The target was a thioredoxin domain-containing protein from Arcobacter, possibly one domain of a longer chain. The site lay toward its C-terminal end, where a strand, a loop and a helix form a surface of mixed hydrophobic and charged character. The binder was a 120-residue nanobody.

Target sequence: MKAISNLEQIKEIIASREALIIYFSSKSCSVCKVLKPKIEKEVSSYFDKISFFEIKIEESLEISSYFTVFQAPTILFYLDGKEFLKEGKNISISAFINAIKRPYEMFYGE

Starting nanobody: QVQLQESGGGLVQAGGSLRLSCAASGSISNVFMMGWYRQAPGKQRELVAAIFRLGIIMYANSVKGRFTISRDNAANTVYLQMNSLKPEDTAVYYCNVDNVGRSSPEWEYWGQGTQVTVSS

Residues are numbered sequentially along each chain, without an antibody numbering scheme. All structures and effects described here were computed, and none was confirmed by experiment.

The target's strand presented Lys82, Phe84, Leu85 and Glu87, and its helix presented Ala99, Arg102, Pro103, Met106 and Phe107. The nanobody also began with an arginine at position 102, so that number needs care. Each variant was built on the working design, the best one so far, and compared with it.

The first variant was F32Y+M33E+N99G. In CDR1, Phe32 rested against the target's Leu85 and Ala99, and Met33 against its Arg102, while Asn99 in CDR3 had no regular partner. Predicted binding was sharply reduced, and the nanobody could not be placed reliably. Glutamate may have been a poor substitute for methionine's packing, or glycine may have loosened the loop, but the effects could not be separated.

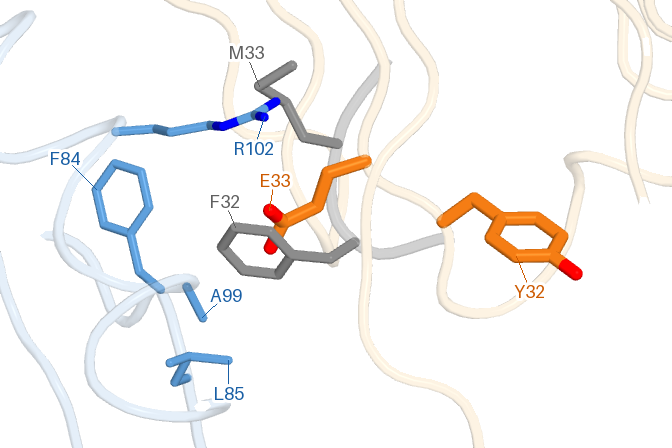
F32Y+M33E overlaid on the earlier pose, with old side chains in gray, new ones in orange and the target's Phe84, Leu85, Ala99 and Arg102 in blue. Here and below, any dashes link polar atoms that lie close in one sampled model; some don't hold up in repeat predictions, and the text doesn't count them.

A50S added a hydroxyl to a CDR2 alanine that only grazed the target's Met106. The modelled interface deteriorated severely, leaving no dependable binding geometry. So light a contact hardly explains this, though a polar group may be unwelcome in a tight spot beside methionine.

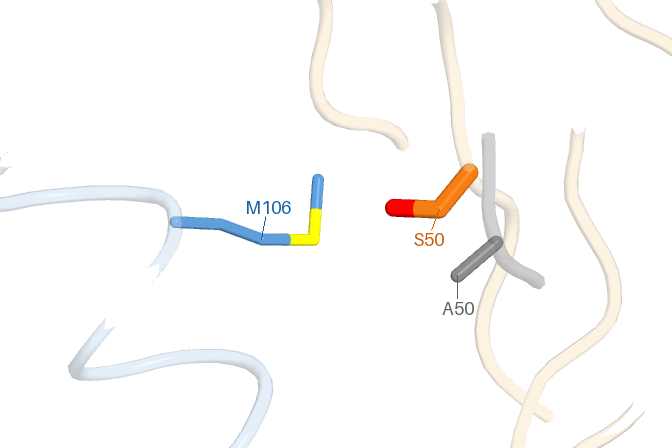
A50S beside the target's Met106.

N96M replaced a CDR3 asparagine that hydrogen-bonded to the target's Arg102. The change was predicted to be tolerated, with no clear gain, and was not kept. Methionine made little contact with the arginine, but the framework's Tyr37 formed a hydrogen bond to it, perhaps making up for the lost one.

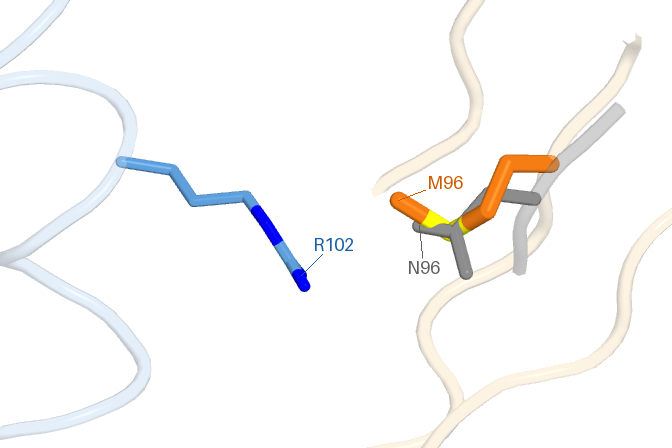
N96M next to the target's Arg102.

F52Y+S103G altered Phe52 in CDR2, which lay against the target's Phe84 and Pro103, and Ser103 in CDR3, which had no consistent contact. The pair came out far behind in the prediction, with its placement uncertain. A tyrosine hydroxyl could be costly to bury in that hydrophobic patch, although the glycine may have contributed.

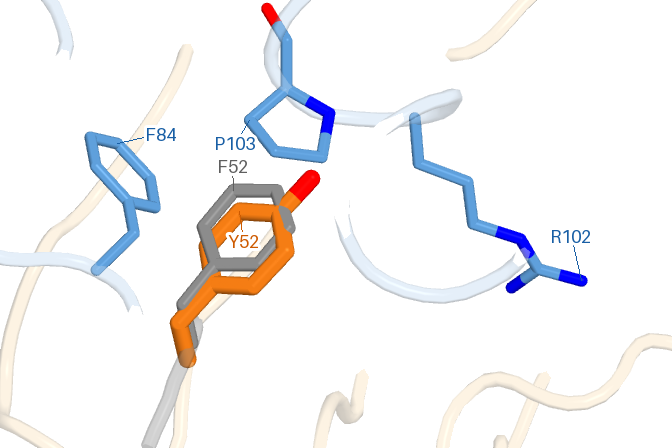
F52Y overlaid on the earlier pose, near the target's Phe84, Arg102 and Pro103.

D98L removed a CDR3 aspartate that both lay against the target's Arg102 and formed a salt bridge with it. This was predicted to be highly damaging, and no reliable complex emerged. Leucine cannot pair with a charge, and the starting design may have depended on that pairing to hold its position.

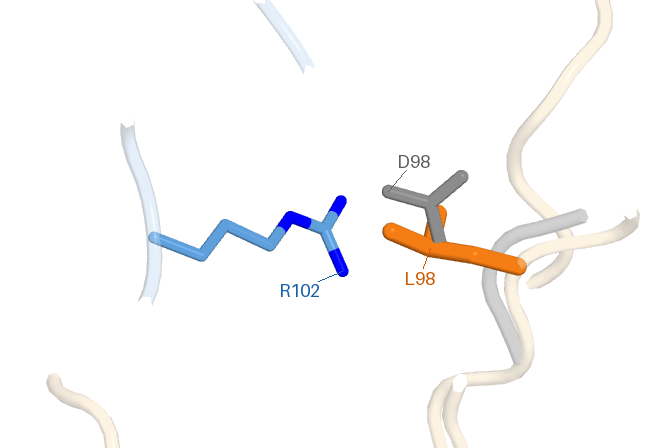
D98L overlaid on the earlier pose, beside the target's Arg102.

S29A+D98L combined the same replacement of the salt-bridging aspartate with a change at Ser29, a CDR1 residue without a regular target partner. Predicted binding was again greatly reduced, and the placement remained uncertain. Alanine at a noncontacting position evidently did not offset the effect of leucine in this background.

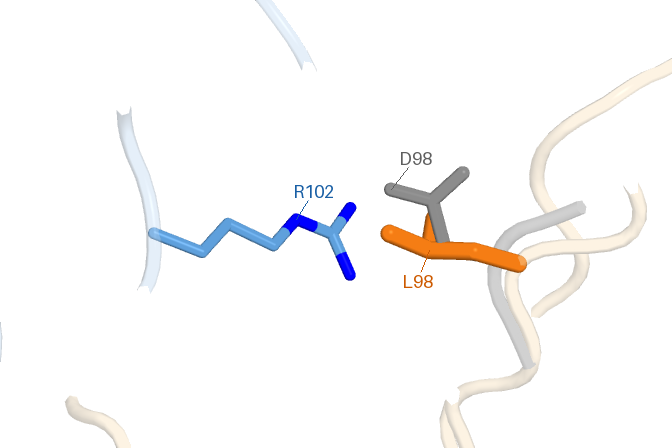
D98L from the double variant, overlaid on the earlier pose with the target's Arg102.

In F52W+N96D, the residues replaced were the phenylalanine on the target's Phe84 and Pro103 and the asparagine bonded to its Arg102. The modelled interface deteriorated badly and did not settle into a trustworthy arrangement. Aspartate might seem a natural partner for arginine, but it added charge to a group that already included the binder's Asp98 and Glu108. Tryptophan may also have been too bulky.

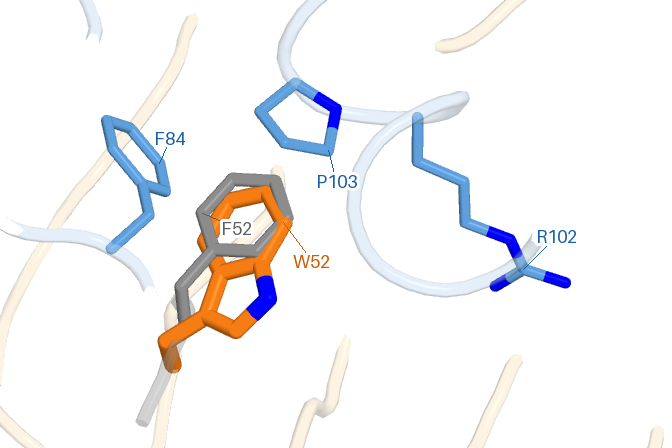
F52W overlaid on the earlier pose, among the target's Phe84, Arg102 and Pro103.

S103T added a methyl group to the noncontacting CDR3 serine. Predicted binding was essentially unchanged, so the working design stayed as it was. Threonine found no partner either, as might be expected of a conservative change away from the interface, though the binder's Phe52 picked up a contact with the target's Met106.

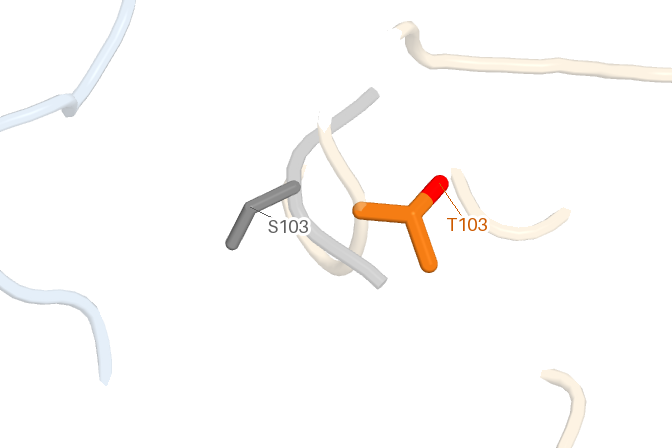
S103T with the old binder overlaid on the new pose and no target residue close enough to draw.

R53N shortened a CDR2 arginine that formed a salt bridge with the target's Glu87. The variant came out ahead in the prediction and became the working design. Asn53 hydrogen-bonded to the backbone of the target's Phe84, and neighbouring Phe52 gained contacts with the target's Arg102 and Met106. A short side chain gripping the strand's backbone may have seated the loop better than a long, flexible one reaching for a charge.

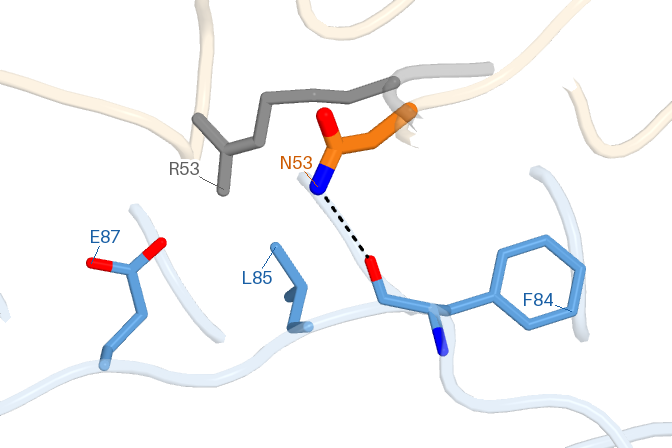
R53N beside the target's Phe84, Leu85 and Glu87.

F32Y+D98L brought two earlier changes into this new background, where Phe32 touched the target's Ala99 and Arg102 and Asp98 still made its salt bridge. Predicted binding was improved, and both were carried forward. Tyr32 lay against the target's Leu85 and Ala99 and hydrogen-bonded to the Ala99 backbone. Leu98 rested on the target's Arg102, which gained hydrogen bonds from the binder's Tyr37 and Asn96 and a salt bridge from Glu108, while Phe52 lost touch with Met106.

Both changes had previously appeared in variants that fell far behind. Perhaps the backbone bonds from Asn53 and Tyr32 now steadied the complex enough for leucine to cover the arginine's hydrocarbon stem while other residues met its charged tip. Neither change was tried alone in this background.

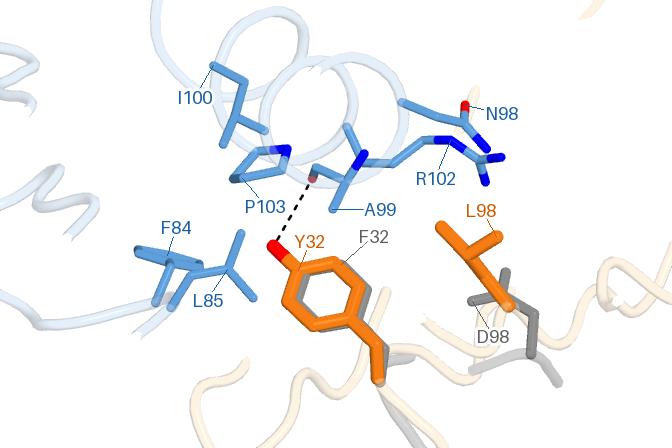
F32Y+D98L with the target's Phe84, Leu85, Ala99 and Arg102 among the surrounding residues.

I56L+L98N+S104T changed Ile56, which lay on the target's Lys82 and Phe84, along with Leu98 on the target's Arg102 and the noncontacting Ser104. The combination was predicted to be very damaging. Leu56 kept the same partners, but Asn98 scarcely reached the arginine and Met33 lost contact with it. Elsewhere, the binder's Met58 reached the target's Leu79, and the binder's own Arg102 met Leu85 and formed a salt bridge with Glu87. Those additions may not have repaid the thinner packing around the target's arginine.

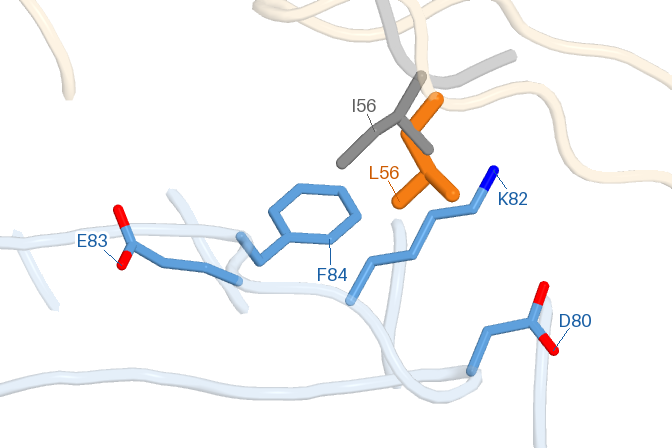
I56L near the target's Asp80, Lys82, Glu83 and Phe84.

L98D+R102S returned aspartate to the position where leucine covered the target's Arg102, and shortened the binder's Arg102, which leaned on the target's Asn90. This variant came out behind in the prediction. Asp98 recovered its packing and salt bridge, while Ser102 only brushed the target's Glu87. With the binder's Glu108 already pairing with the target's arginine, a second acid may have offered less than leucine did, though the serine's share was unknown.

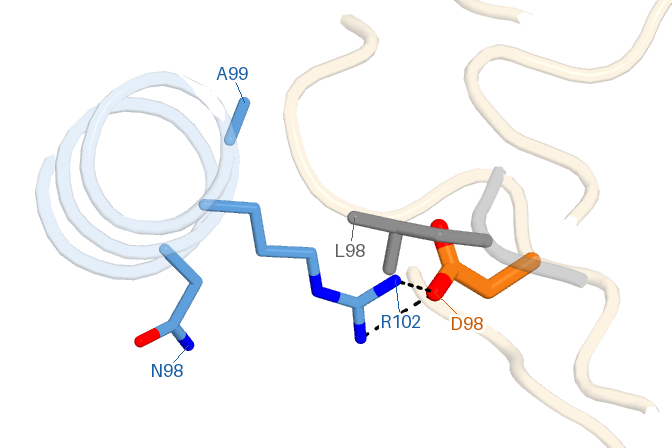
L98D beside the target's Asn98, Ala99 and Arg102.

A50L+I56Y enlarged two CDR2 residues, the alanine just touching the target's Met106 and the isoleucine on its Lys82 and Phe84. Predicted binding was steeply reduced, with no reliable placement. Crowding at either position was a plausible cause.

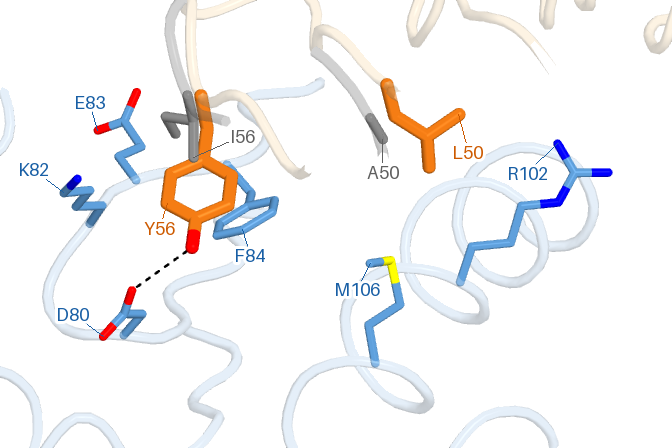
A50L+I56Y with the target's Lys82, Phe84, Arg102 and Met106 among the residues drawn.

Y32K+A50F+L54E replaced the tyrosine engaging the target's Leu85 and Ala99, the alanine near Met106, and Leu54, which skimmed the target's Glu83. The modelled interface deteriorated drastically, and the complex became uncertain. Any of the three could have been responsible: lysine removed an aromatic contact, phenylalanine added considerable bulk, and glutamate brought like charges close together.

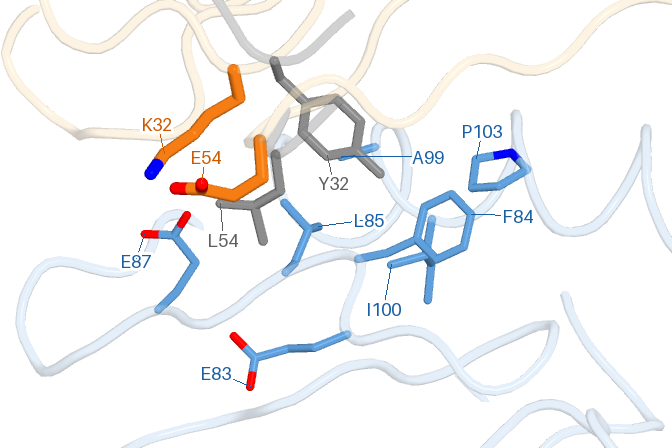
Y32K+L54E near the target's Glu83, Phe84, Leu85 and Ala99.

F52W+N96Y+G101E altered Phe52, by then touching the target's Phe84, Arg102 and Pro103, together with Asn96, bonded to that arginine, and Gly101, which had no regular contact. The set fell far behind in the prediction and gave no dependable geometry. Two larger aromatic side chains may have overfilled the space around the arginine, and losing glycine could have strained CDR3.

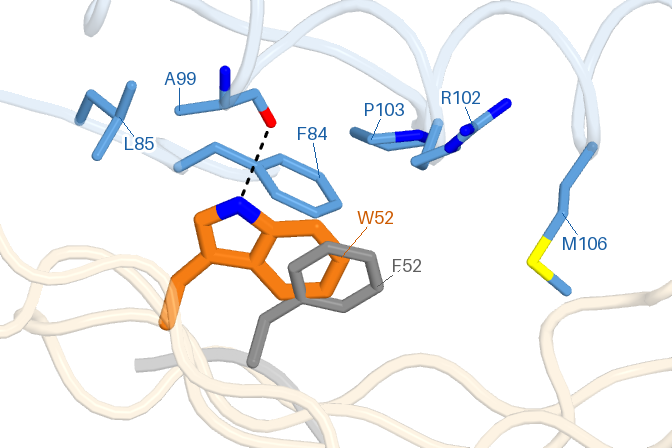
F52W amid target residues including Phe84, Arg102, Pro103 and Met106.

L98H exchanged only the leucine lying on the target's Arg102. It was predicted to be strongly damaging. Yet histidine both packed against that arginine and hydrogen-bonded to it, and the binder's Arg102 gained packing and a salt bridge with the target's Glu87. The contacts did not explain the loss, although a rigid, polar ring may fit this position less well than leucine.

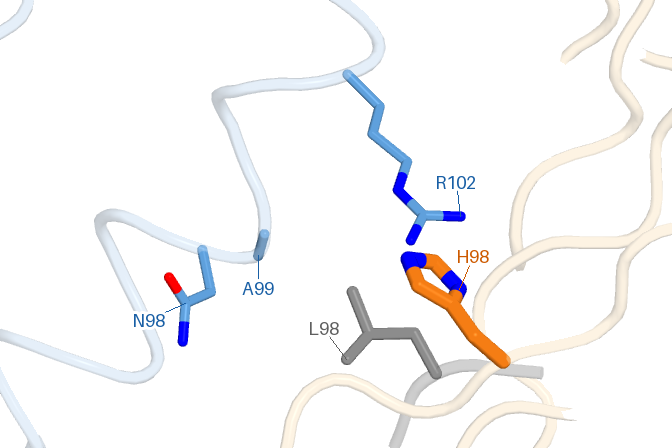
L98H next to the target's Asn98, Ala99 and Arg102.

R102S+E106S placed two serines in CDR3, replacing the arginine that rested on the target's Asn90 and a glutamate with no consistent partner. The modelled interface improved, and this became the working design. Ser102 nestled against the target's Gly88 and Asn90, hydrogen-bonded to Glu87, and used its own backbone to bond with Glu87 and Asn90. Ser106 lightly touched the target's Ala95.

A small residue probably let CDR3 approach the target's loop more closely. The same serine had made almost no contact in L98D+R102S, however, so its fit seemed to depend on keeping Leu98, adding Ser106, or both.

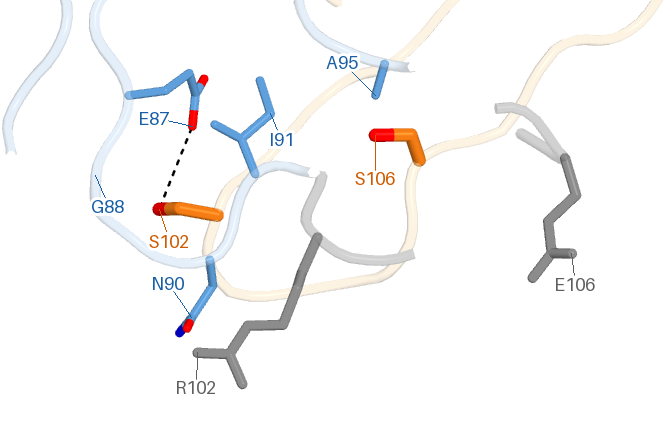
R102S+E106S with the old binder overlaid on the new pose, near the target's Glu87, Gly88, Asn90, Ile91 and Ala95.

F52G+I56T cut back the phenylalanine on the target's Phe84, Arg102 and Pro103 and the isoleucine on its Lys82 and Phe84. Predicted binding was heavily reduced, and the nanobody had no well-defined position. The likely reason was that together they stripped away much of the hydrophobic cover over the target's Phe84.

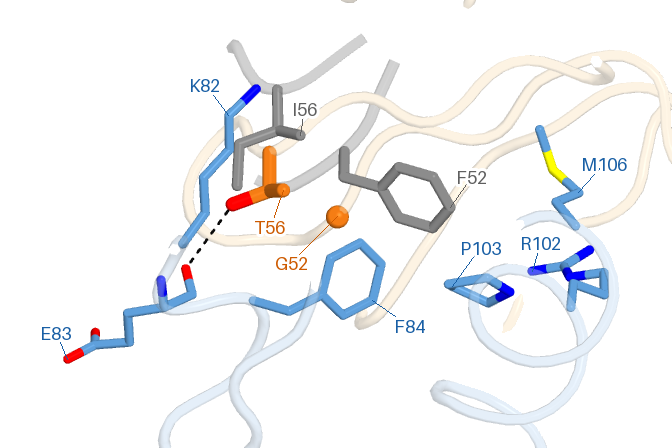
F52G+I56T near target residues including Lys82, Phe84, Arg102 and Pro103.

M34L+L54G+G55D involved little direct contact, since Met34 and Gly55 had no regular partners and Leu54 only skimmed the target's Glu83. The combination was predicted to be advantageous and was kept. None of the new residues touched the target consistently. However, Tyr32 gained packing against the target's Phe84, Asn53 showed its bond to the Phe84 backbone again, and Ser102 bonded to the backbone of the target's Gly88. The benefit was probably indirect, perhaps through a better CDR2 turn or altered packing inside the nanobody, and could not be assigned to one change.

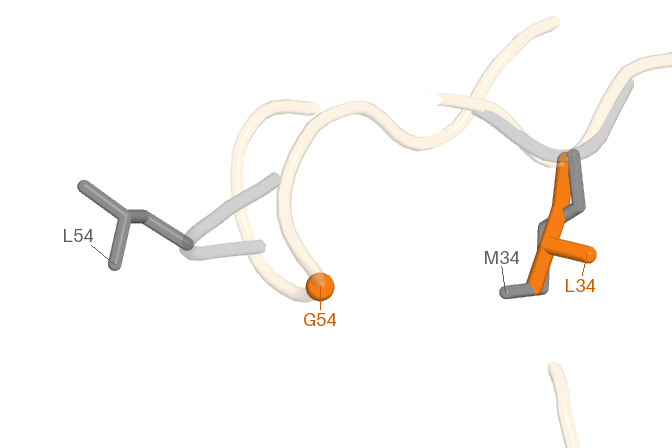
M34L+L54G with the old binder overlaid on the new pose and no target residue within drawing range.

That variant was the best overall, carrying F32Y+M34L+R53N+L54G+G55D+D98L+R102S+E106S. It came out far ahead of the starting nanobody in the prediction, with a confidently modelled interface.

Final nanobody: QVQLQESGGGLVQAGGSLRLSCAASGSISNVYMLGWYRQAPGKQRELVAAIFNGDIIMYANSVKGRFTISRDNAANTVYLQMNSLKPEDTAVYYCNVLNVGSSSPSWEYWGQGTQVTVSS

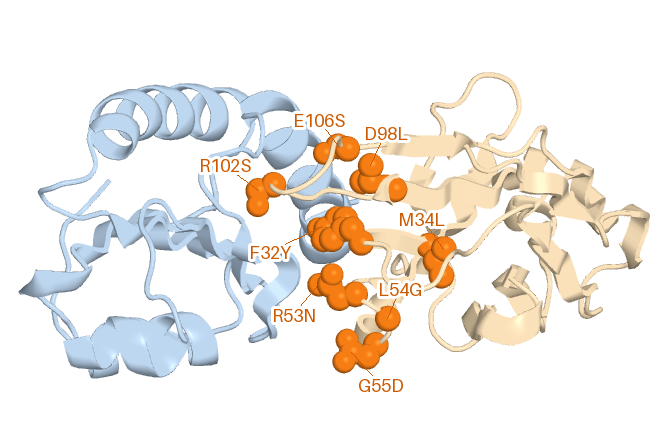
The final complex, with the target in pale blue, the nanobody in pale orange and side chains that differ from the start as orange spheres.

For this target, the predictions favored hydrophobic cover over Phe84 and the nearby helix residues Pro103, Met106 and Phe107, supplied jointly by the binder's Phe52, Ile56, Met58 and Leu47, with Val100 on the target's Ile91 and Ala99. They also favored mixed company for the target's Arg102: packing from the binder's Met33 and Leu98, hydrogen bonds from Tyr37 and Asn96, and a salt bridge from Glu108. Around these, neutral polar side chains reached the target's backbone, with Tyr32 bonding to Ala99, Asn53 to Phe84, and a small Ser102 to the loop at Gly88.

The predictions argued against disturbing the binder's Ala50 or Phe52, since every variant that did so fell far behind, although most carried other changes too. Extra salt bridges were no guarantee of a gain. At binder position 98, leucine was favored over the polar alternatives, but only once Asn53 and Tyr32 were present, so those three residues are best considered together.